The target is the DUF4358 domain-containing protein from Ezakiella.

Target sequence: MRKTALILAILLGLFTLGCGNKTANNPEDKAEDKAENQAEDKSEKPAEKPAKTIDEIFQLAKDNMDTATMDDSDSDMLSLVIGLDESLYDEYKYMYPETNLNNNQILVIKGSDKKALKDALDKFLKNQIELYSSYLPAEAEKLRAAEVFEVDDYVVLLVGDTKEEVQKSKAEIIK

Starting binder, a minibinder of 77 residues: SEELLNEVERFAAKVEGDGTQVDANMRELKKLGWRLNNLQVAKKGDGAADPDEIARIDRLLARLDRVKAILEAEAAQ

A model of the two together, with the target as the first chain:
Amino acid sequence: MRKTALILAILLGLFTLGCGNKTANNPEDKAEDKAENQAEDKSEKPAEKPAKTIDEIFQLAKDNMDTATMDDSDSDMLSLVIGLDESLYDEYKYMYPETNLNNNQILVIKGSDKKALKDALDKFLKNQIELYSSYLPAEAEKLRAAEVFEVDDYVVLLVGDTKEEVQKSKAEIIK
Amino acid sequence: SEELLNEVERFAAKVEGDGTQVDANMRELKKLGWRLNNLQVAKKGDGAADPDEIARIDRLLARLDRVKAILEAEAAQ
Repeated sequence: MRKTALILAILLGLFTLGCGNKTANNPEDKAEDKAENQAEDKSEKPAEKPAKTIDEIFQLAKDNMDTATMDDSDSDMLSLVIGLDESLYDEYKYMYPETNLNNNQILVIKGSDKKALKDALDKFLKNQIELYSSYLPAEAEKLRAAEVFEVDDYVVLLVGDTKEEVQKSKAEIIK
Repeated sequence: SEELLNEVERFAAKVEGDGTQVDANMRELKKLGWRLNNLQVAKKGDGAADPDEIARIDRLLARLDRVKAILEAEAAQ
């Protein structure tokens, strides 16, 4: 395993201060992100665009985010890092963080119940925010700025360095 | 958490005694390492955490690094 990233060990002695970003991670935030066109149109207008493939969505995410701390060579990491129930999905592409000291990651995932997938990913983000808030508050801020959204048949999770980077990547994916 | 630390110790001892089964042991190493790293993050963020427990976690992480080196050496022959 020639590039198994070794550790590690950047110790941040930051104090635990609650960040005012909690409301940004509420389900309302996700609903607002989903309504970026400001229309609650049911998308019954087929004049839009052809559906994207999982590979297209995944490549768009990778092209518009810094992936230097991510890897995709190990197929076990979705279960290990996020812990999704395998019955929830039938295909995915995952750039997982090389260490747990950097939460940057990209998931594109499909299953029969997109709401259940979104709910599971929202719960993952909430748990990670709680885990990192005391020890690595800068990571908790990145997790608060993360996005979980639908595109065609897929649900996408983006965790990046900044809210601006994540929003840019999301905008490219949903075009 | 005591159960996870004991599990890591048993796994490390197993590989130190027999470094074959490289693929299966590398998968278990990654799983235990990830779980132990998450425990480390949680404990270092807990102001009431026992410093001896943190030191034990750190030693086991270092031990898993040595186990990884054993498996990598076995894979290279």

Every structure here is computed, and every change in binding is a prediction, not a measurement.

The first trial makes the substitution V41L in the binder's second helix. Valine and leucine are both greasy, and leucine is one carbon longer. What V41 touches in the starting design can't be said, because the model doesn't settle on a trustworthy placement of that binder on the target. V41L likely leaves complex formation unaffected. The leucine variant has no reliable placement either, so there are no contacts to reason from. The likeliest reading is that so mild a change, one greasy side chain for another, alters little. The starting design remains the running best.

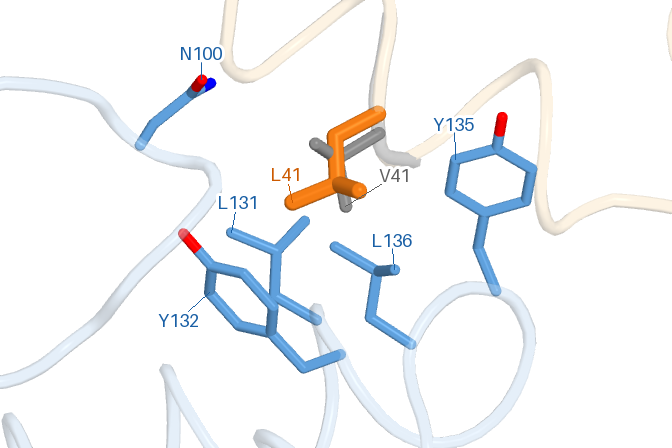
V41L in close-up, with the old side chain in gray, the new one in orange and the target's residues, among them L131, Y132 and Y135, in blue. Throughout, dashed lines are the polar contacts of just the one model drawn; the text goes by what most predictions agree on, which may be fewer bonds.

The second trial turns to the end of the same helix with G45N. Glycine has no side chain; asparagine brings a small polar one. Again the contacts of the old residue are unknown, since the starting design lacks a dependable placement. Predicted affinity for the G45N variant stays the same. The new residue's contacts can't be read either, so the model offers no structural explanation. All that can be said is that a small polar group at position 45 seems to be tolerated. The starting design is kept.

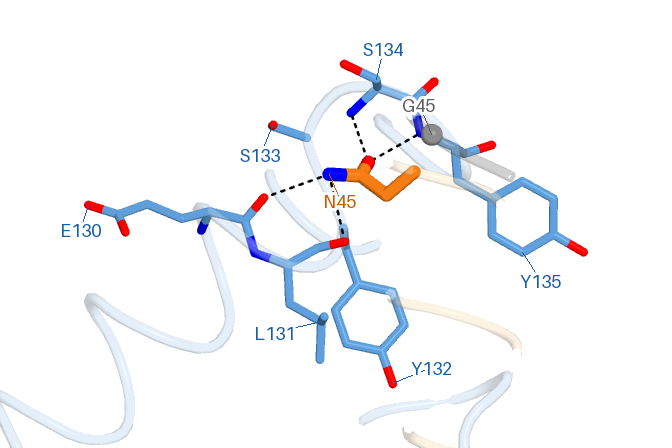
G45N in close-up, with target residues L131, S134 and Y135 among those drawn.

The third trial is N38E, further back along helix 2. It swaps a neutral amide for a longer side chain that carries a negative charge. What N38 touches in the starting design is, once more, not resolved. Here N38E is predicted to keep binding steady. The glutamate's contacts are also unresolved, so whether its charge meets anything on the target remains open. The starting design still stands as the running best.

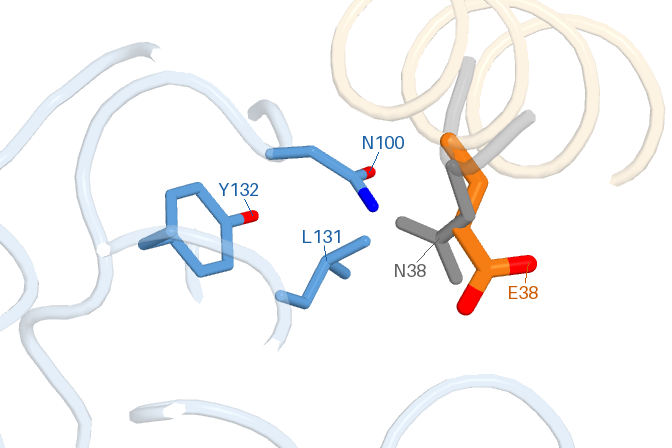
N38E in close-up, with target residues N100, L131 and Y132 drawn.

The fourth trial stays at this position with N38Q. Glutamine has the same amide group as asparagine on a chain one carbon longer, and it is about as long as glutamate but uncharged. The starting point is the same, with no reliable contacts for N38. With N38Q, the binder may well bind the target more avidly. The model now places the binder with more assurance, and Q38 forms a hydrogen bond to the target's Y132. A plausible reason is that this position needs both the extra length and a neutral amide: asparagine has only the amide, glutamate only the length. N38Q is carried forward as the new running best.

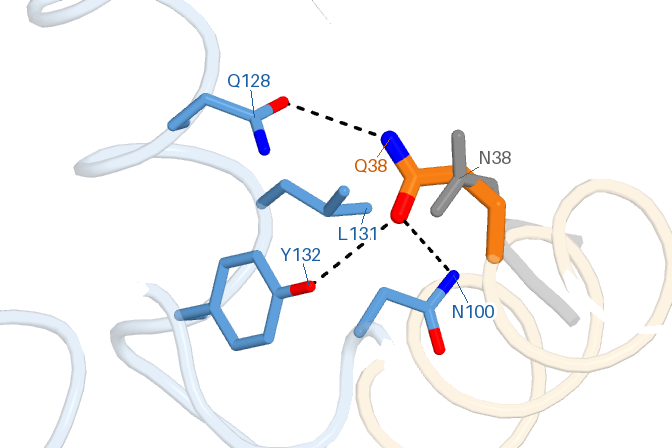
N38Q in close-up, with target residues Q128, L131 and Y132 among those drawn.

The fifth trial returns to the end of helix 2 with G45F, which puts a large aromatic ring where there was no side chain. In the running best, G45 only grazes the target's S134 and Y135. G45F makes predicted binding much weaker. The model loses its dependable placement of the binder, so no contacts can be listed for F45. The likely trouble is bulk, since a backbone that already runs close to the target leaves little room for a ring. The substitution is dropped.

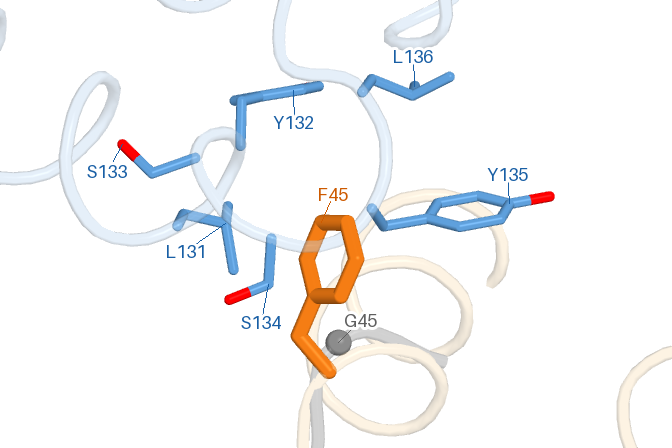
G45F in close-up, the variant laid onto the earlier design's pose, with target residues S134 and Y135 among those drawn.

The sixth trial looks at the third helix with E74A, which removes a negative charge and most of a side chain. In the running best, E74 makes no lasting contact with the target. Against the running best, E74A is predicted to leave an unchanged binder. A74 makes no lasting contact either, which fits the result: a side chain away from the interface has little direct say in binding. The running best stays as it was.

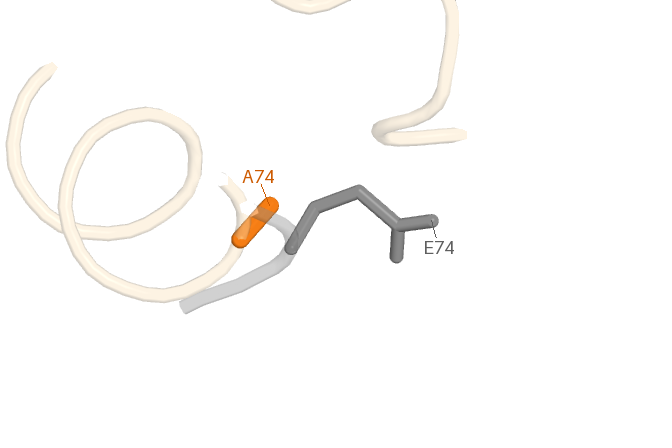
E74A in close-up, with no target residue near enough to be drawn.

The seventh trial is K30M, in the first half of helix 2. Lysine and methionine are both long and flexible, but only lysine is charged. In the running best, K30 forms a salt bridge with the target's D71 and lies against M77. K30M likely disfavors complex formation. The variant has no reliable placement, so M30's own contacts are unknown. The simplest inference is that methionine can't replace the positive charge facing D71. K30 is retained.

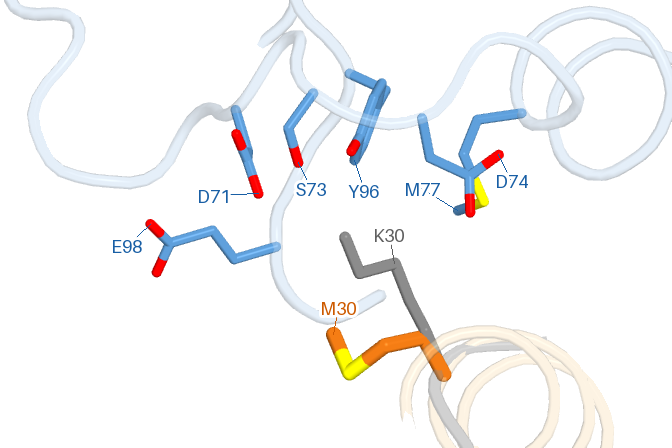
K30M in close-up, the variant laid onto the earlier design's pose, with target residues D71, M77 and Y96 among those drawn.

The eighth trial tests the same position with K30H. Histidine is shorter than lysine, and near neutral pH it is mostly uncharged. The contacts at stake are the same, the salt bridge with D71 and the packing against M77. Predicted affinity for the K30H variant goes down. Here too the model gives no dependable placement for the new residue. Together with the methionine result, this suggests that a full positive charge matters at position 30. Lysine stays.

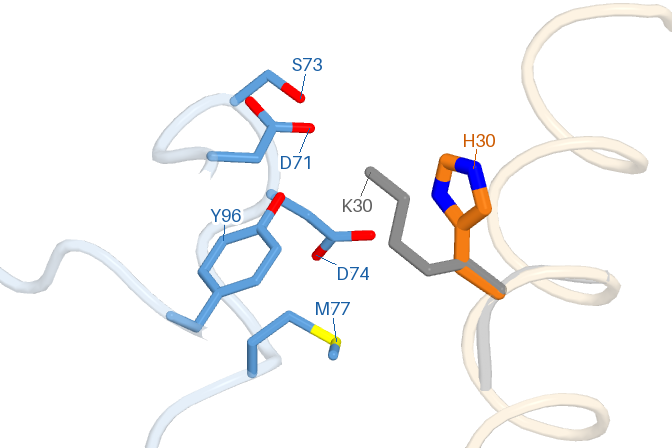
K30H in close-up, the variant laid onto the earlier design's pose, with target residues D71, M77 and Y96 among those drawn.

The ninth trial is W34Y, in the middle of helix 2, which exchanges one aromatic side chain for a smaller one with a hydroxyl group. W34 is well engaged in the running best: it packs against the target's L80, V81, P97, T99 and N100, and its backbone hydrogen-bonds to N100. Here W34Y is predicted to raise binding by a large margin. Yet Y34 keeps only the packing on L80 and V81. The contacts therefore don't explain the gain, and they are a reminder that a longer list of contacts need not mean a better predicted binder. W34Y joins N38Q in the new running best.

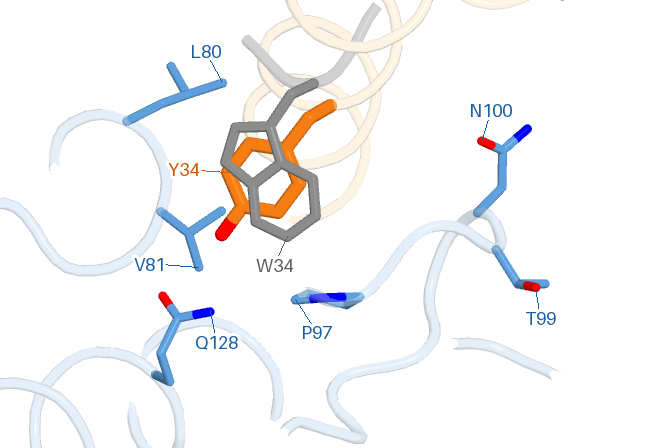
W34Y in close-up, with target residues L80, V81, P97 and N100 among those drawn.

The tenth trial is Q38N, which puts the original asparagine back, now beside Y34. In the running best, Q38 hydrogen-bonds to both Q128 and Y132 of the target. With Q38N, the binder may well bind the target far less avidly. N38 merely brushes L131 and Y132, and the binder settles differently on the target. Y34 gains a hydrogen bond to the backbone of V81, while K30 loses one to S73. The shorter side chain probably can't keep both of the glutamine's hydrogen bonds. Q38 remains.

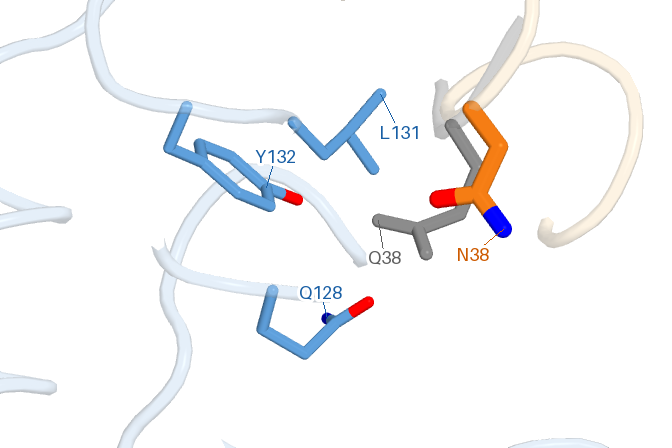
Q38N in close-up, with target residues Q128, L131 and Y132 drawn.

The eleventh trial is K31R, next door to K30. Both side chains are long and positively charged, but arginine's charged group is broader. In the running best, K31 forms a salt bridge with the target's D76 and packs against D76 and L80. K31R makes predicted binding weaker. R31 still packs on L80, but the salt bridge is absent. Positive charge alone thus seems not to be enough here; the bulkier arginine may fit less well beside D76. The running best keeps its lysine.

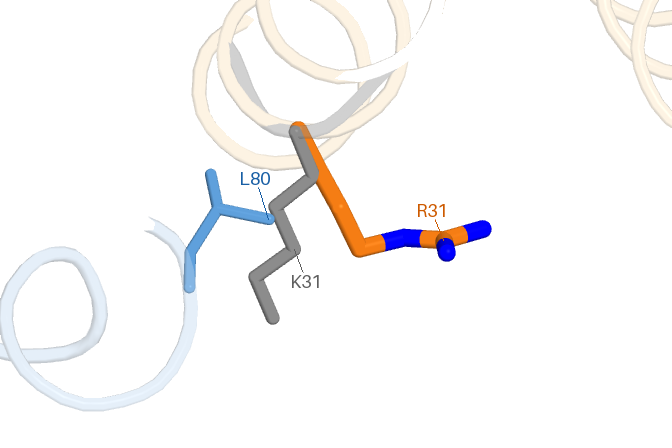
K31R in close-up, the old binder laid onto the new pose, with target residue L80 drawn.

The twelfth trial is G33K, which adds a long, positively charged side chain to helix 2. G33 has no lasting contact with the target in the running best. Against the running best, G33K is predicted to leave a better binder. K33 forms a salt bridge with the target's E98 and a hydrogen bond to that residue's backbone. Nearby, K30 now packs on Y96 but gives up its hydrogen bond to S73. The likely benefit is the pairing of opposite charges at a spot that was previously unused. G33K is carried forward with N38Q and W34Y.

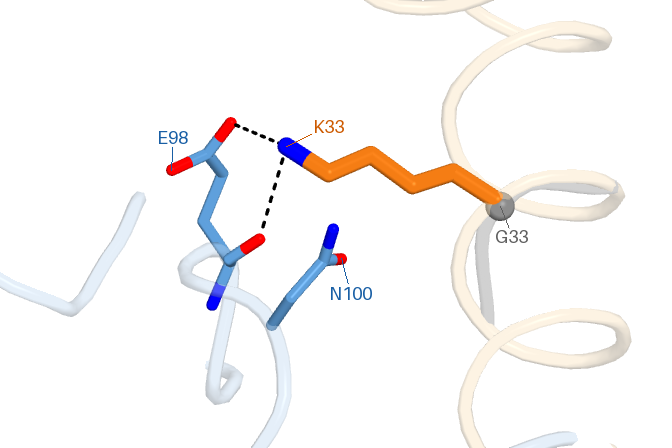
G33K in close-up, the old binder laid onto the new pose, with target residues E98 and N100 drawn.

The thirteenth trial is K31W, which trades a charged chain for a large aromatic one. K31 still holds its salt bridge with D76 and packs on L80. K31W likely disfavors complex formation, and strongly. W31 packs on D76, S79 and L80, so it touches plenty, but the salt bridge is gone. So are K33's contacts with E98 and K30's packing on Y96. An uncharged ring can't answer the charge on D76, and that probably contributes to the loss. K31 is kept.

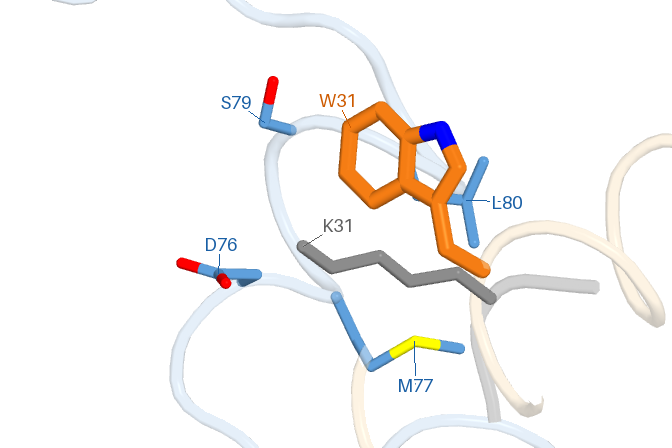
K31W in close-up, with target residues D76, S79 and L80 among those drawn.

The fourteenth trial is G45L, which places a greasy, branched side chain at the end of helix 2. As before, G45 just skims S134 and Y135. Predicted affinity for the G45L variant goes down. L45 does pack on both residues, but the binder moves. K30 and R27 pick up contacts around D72 and D74, while K33 loses its hydrogen bond to the backbone of E98, Q38 loses the one to Q128, and V41 no longer packs on Y132. As with phenylalanine, bulk at this position is the likely problem. Glycine stays.

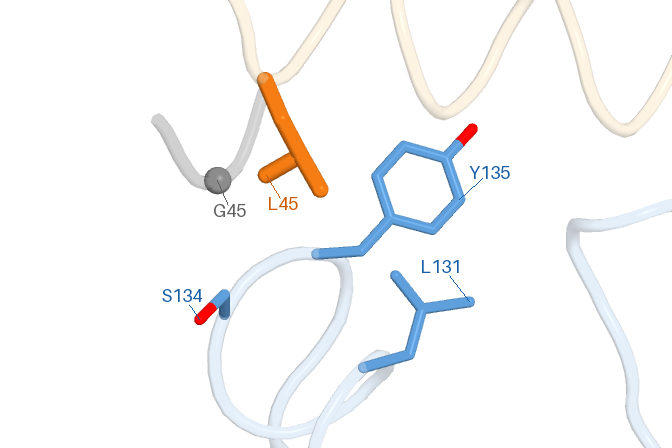
G45L in close-up, with target residues L131, S134 and Y135 drawn.

The fifteenth trial is K44M, one residue earlier, which removes a charge but keeps a long chain. K44 hydrogen-bonds to the target's Y135 and packs against it. Here K44M is predicted to keep binding steady. M44 still packs on Y135 without the hydrogen bond, so packing may be enough at this position. The running best doesn't change.

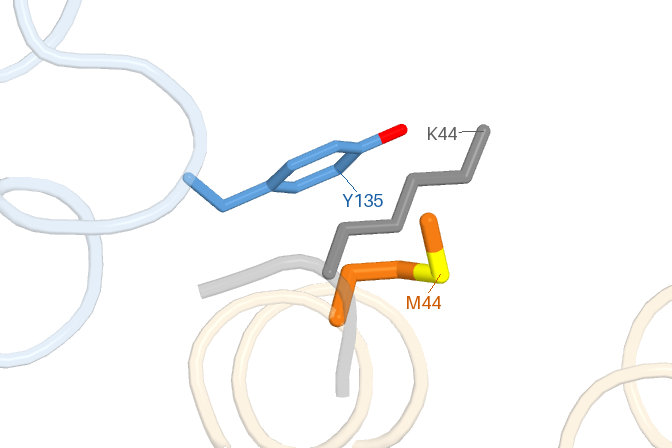
K44M in close-up, with target residue Y135 drawn.

The best design overall is therefore the starting binder with G33K/W34Y/N38Q, and it is predicted to be far better than the start, with a placement the model now trusts.

Final binder: SEELLNEVERFAAKVEGDGTQVDANMRELKKLKYRLNQLQVAKKGDGAADPDEIARIDRLLARLDRVKAILEAEAAQ

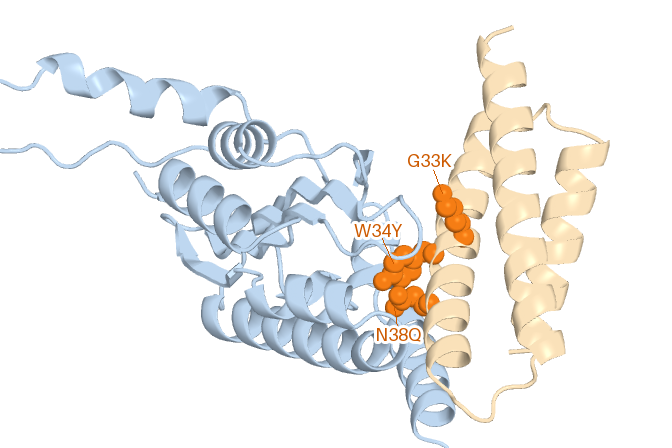
The whole final complex, with the target in pale blue, the binder in pale orange and the side chains that differ from the start shown as orange spheres.

What does this target want from a binder? The predictions favor one helix that carries most of the interface, with lysines toward its start and a neutral amide further along. The target offers acidic residues, and lysines answer them: K30 pairs with D71, K31 with D76, and K33 with E98, which K68 in helix 3 also reaches. At position 30, neither methionine nor histidine serves as well; at 31, even arginine falls short. Position 34 favors tyrosine over tryptophan, packed on L80 and V81, though the contacts don't say why. Position 38 favors glutamine, long enough to hydrogen-bond with Q128 and Y132; asparagine does less well, and so, it seems, does glutamate. V41 packs on L131, Y132 and Y135, but leucine there made no difference when tried on the starting design, where the contacts were unclear. Position 44 appears to accept either lysine or methionine against Y135. The main things to avoid are bulky side chains at position 45, where glycine is the safe choice, and the loss of a lysine that faces an acidic residue.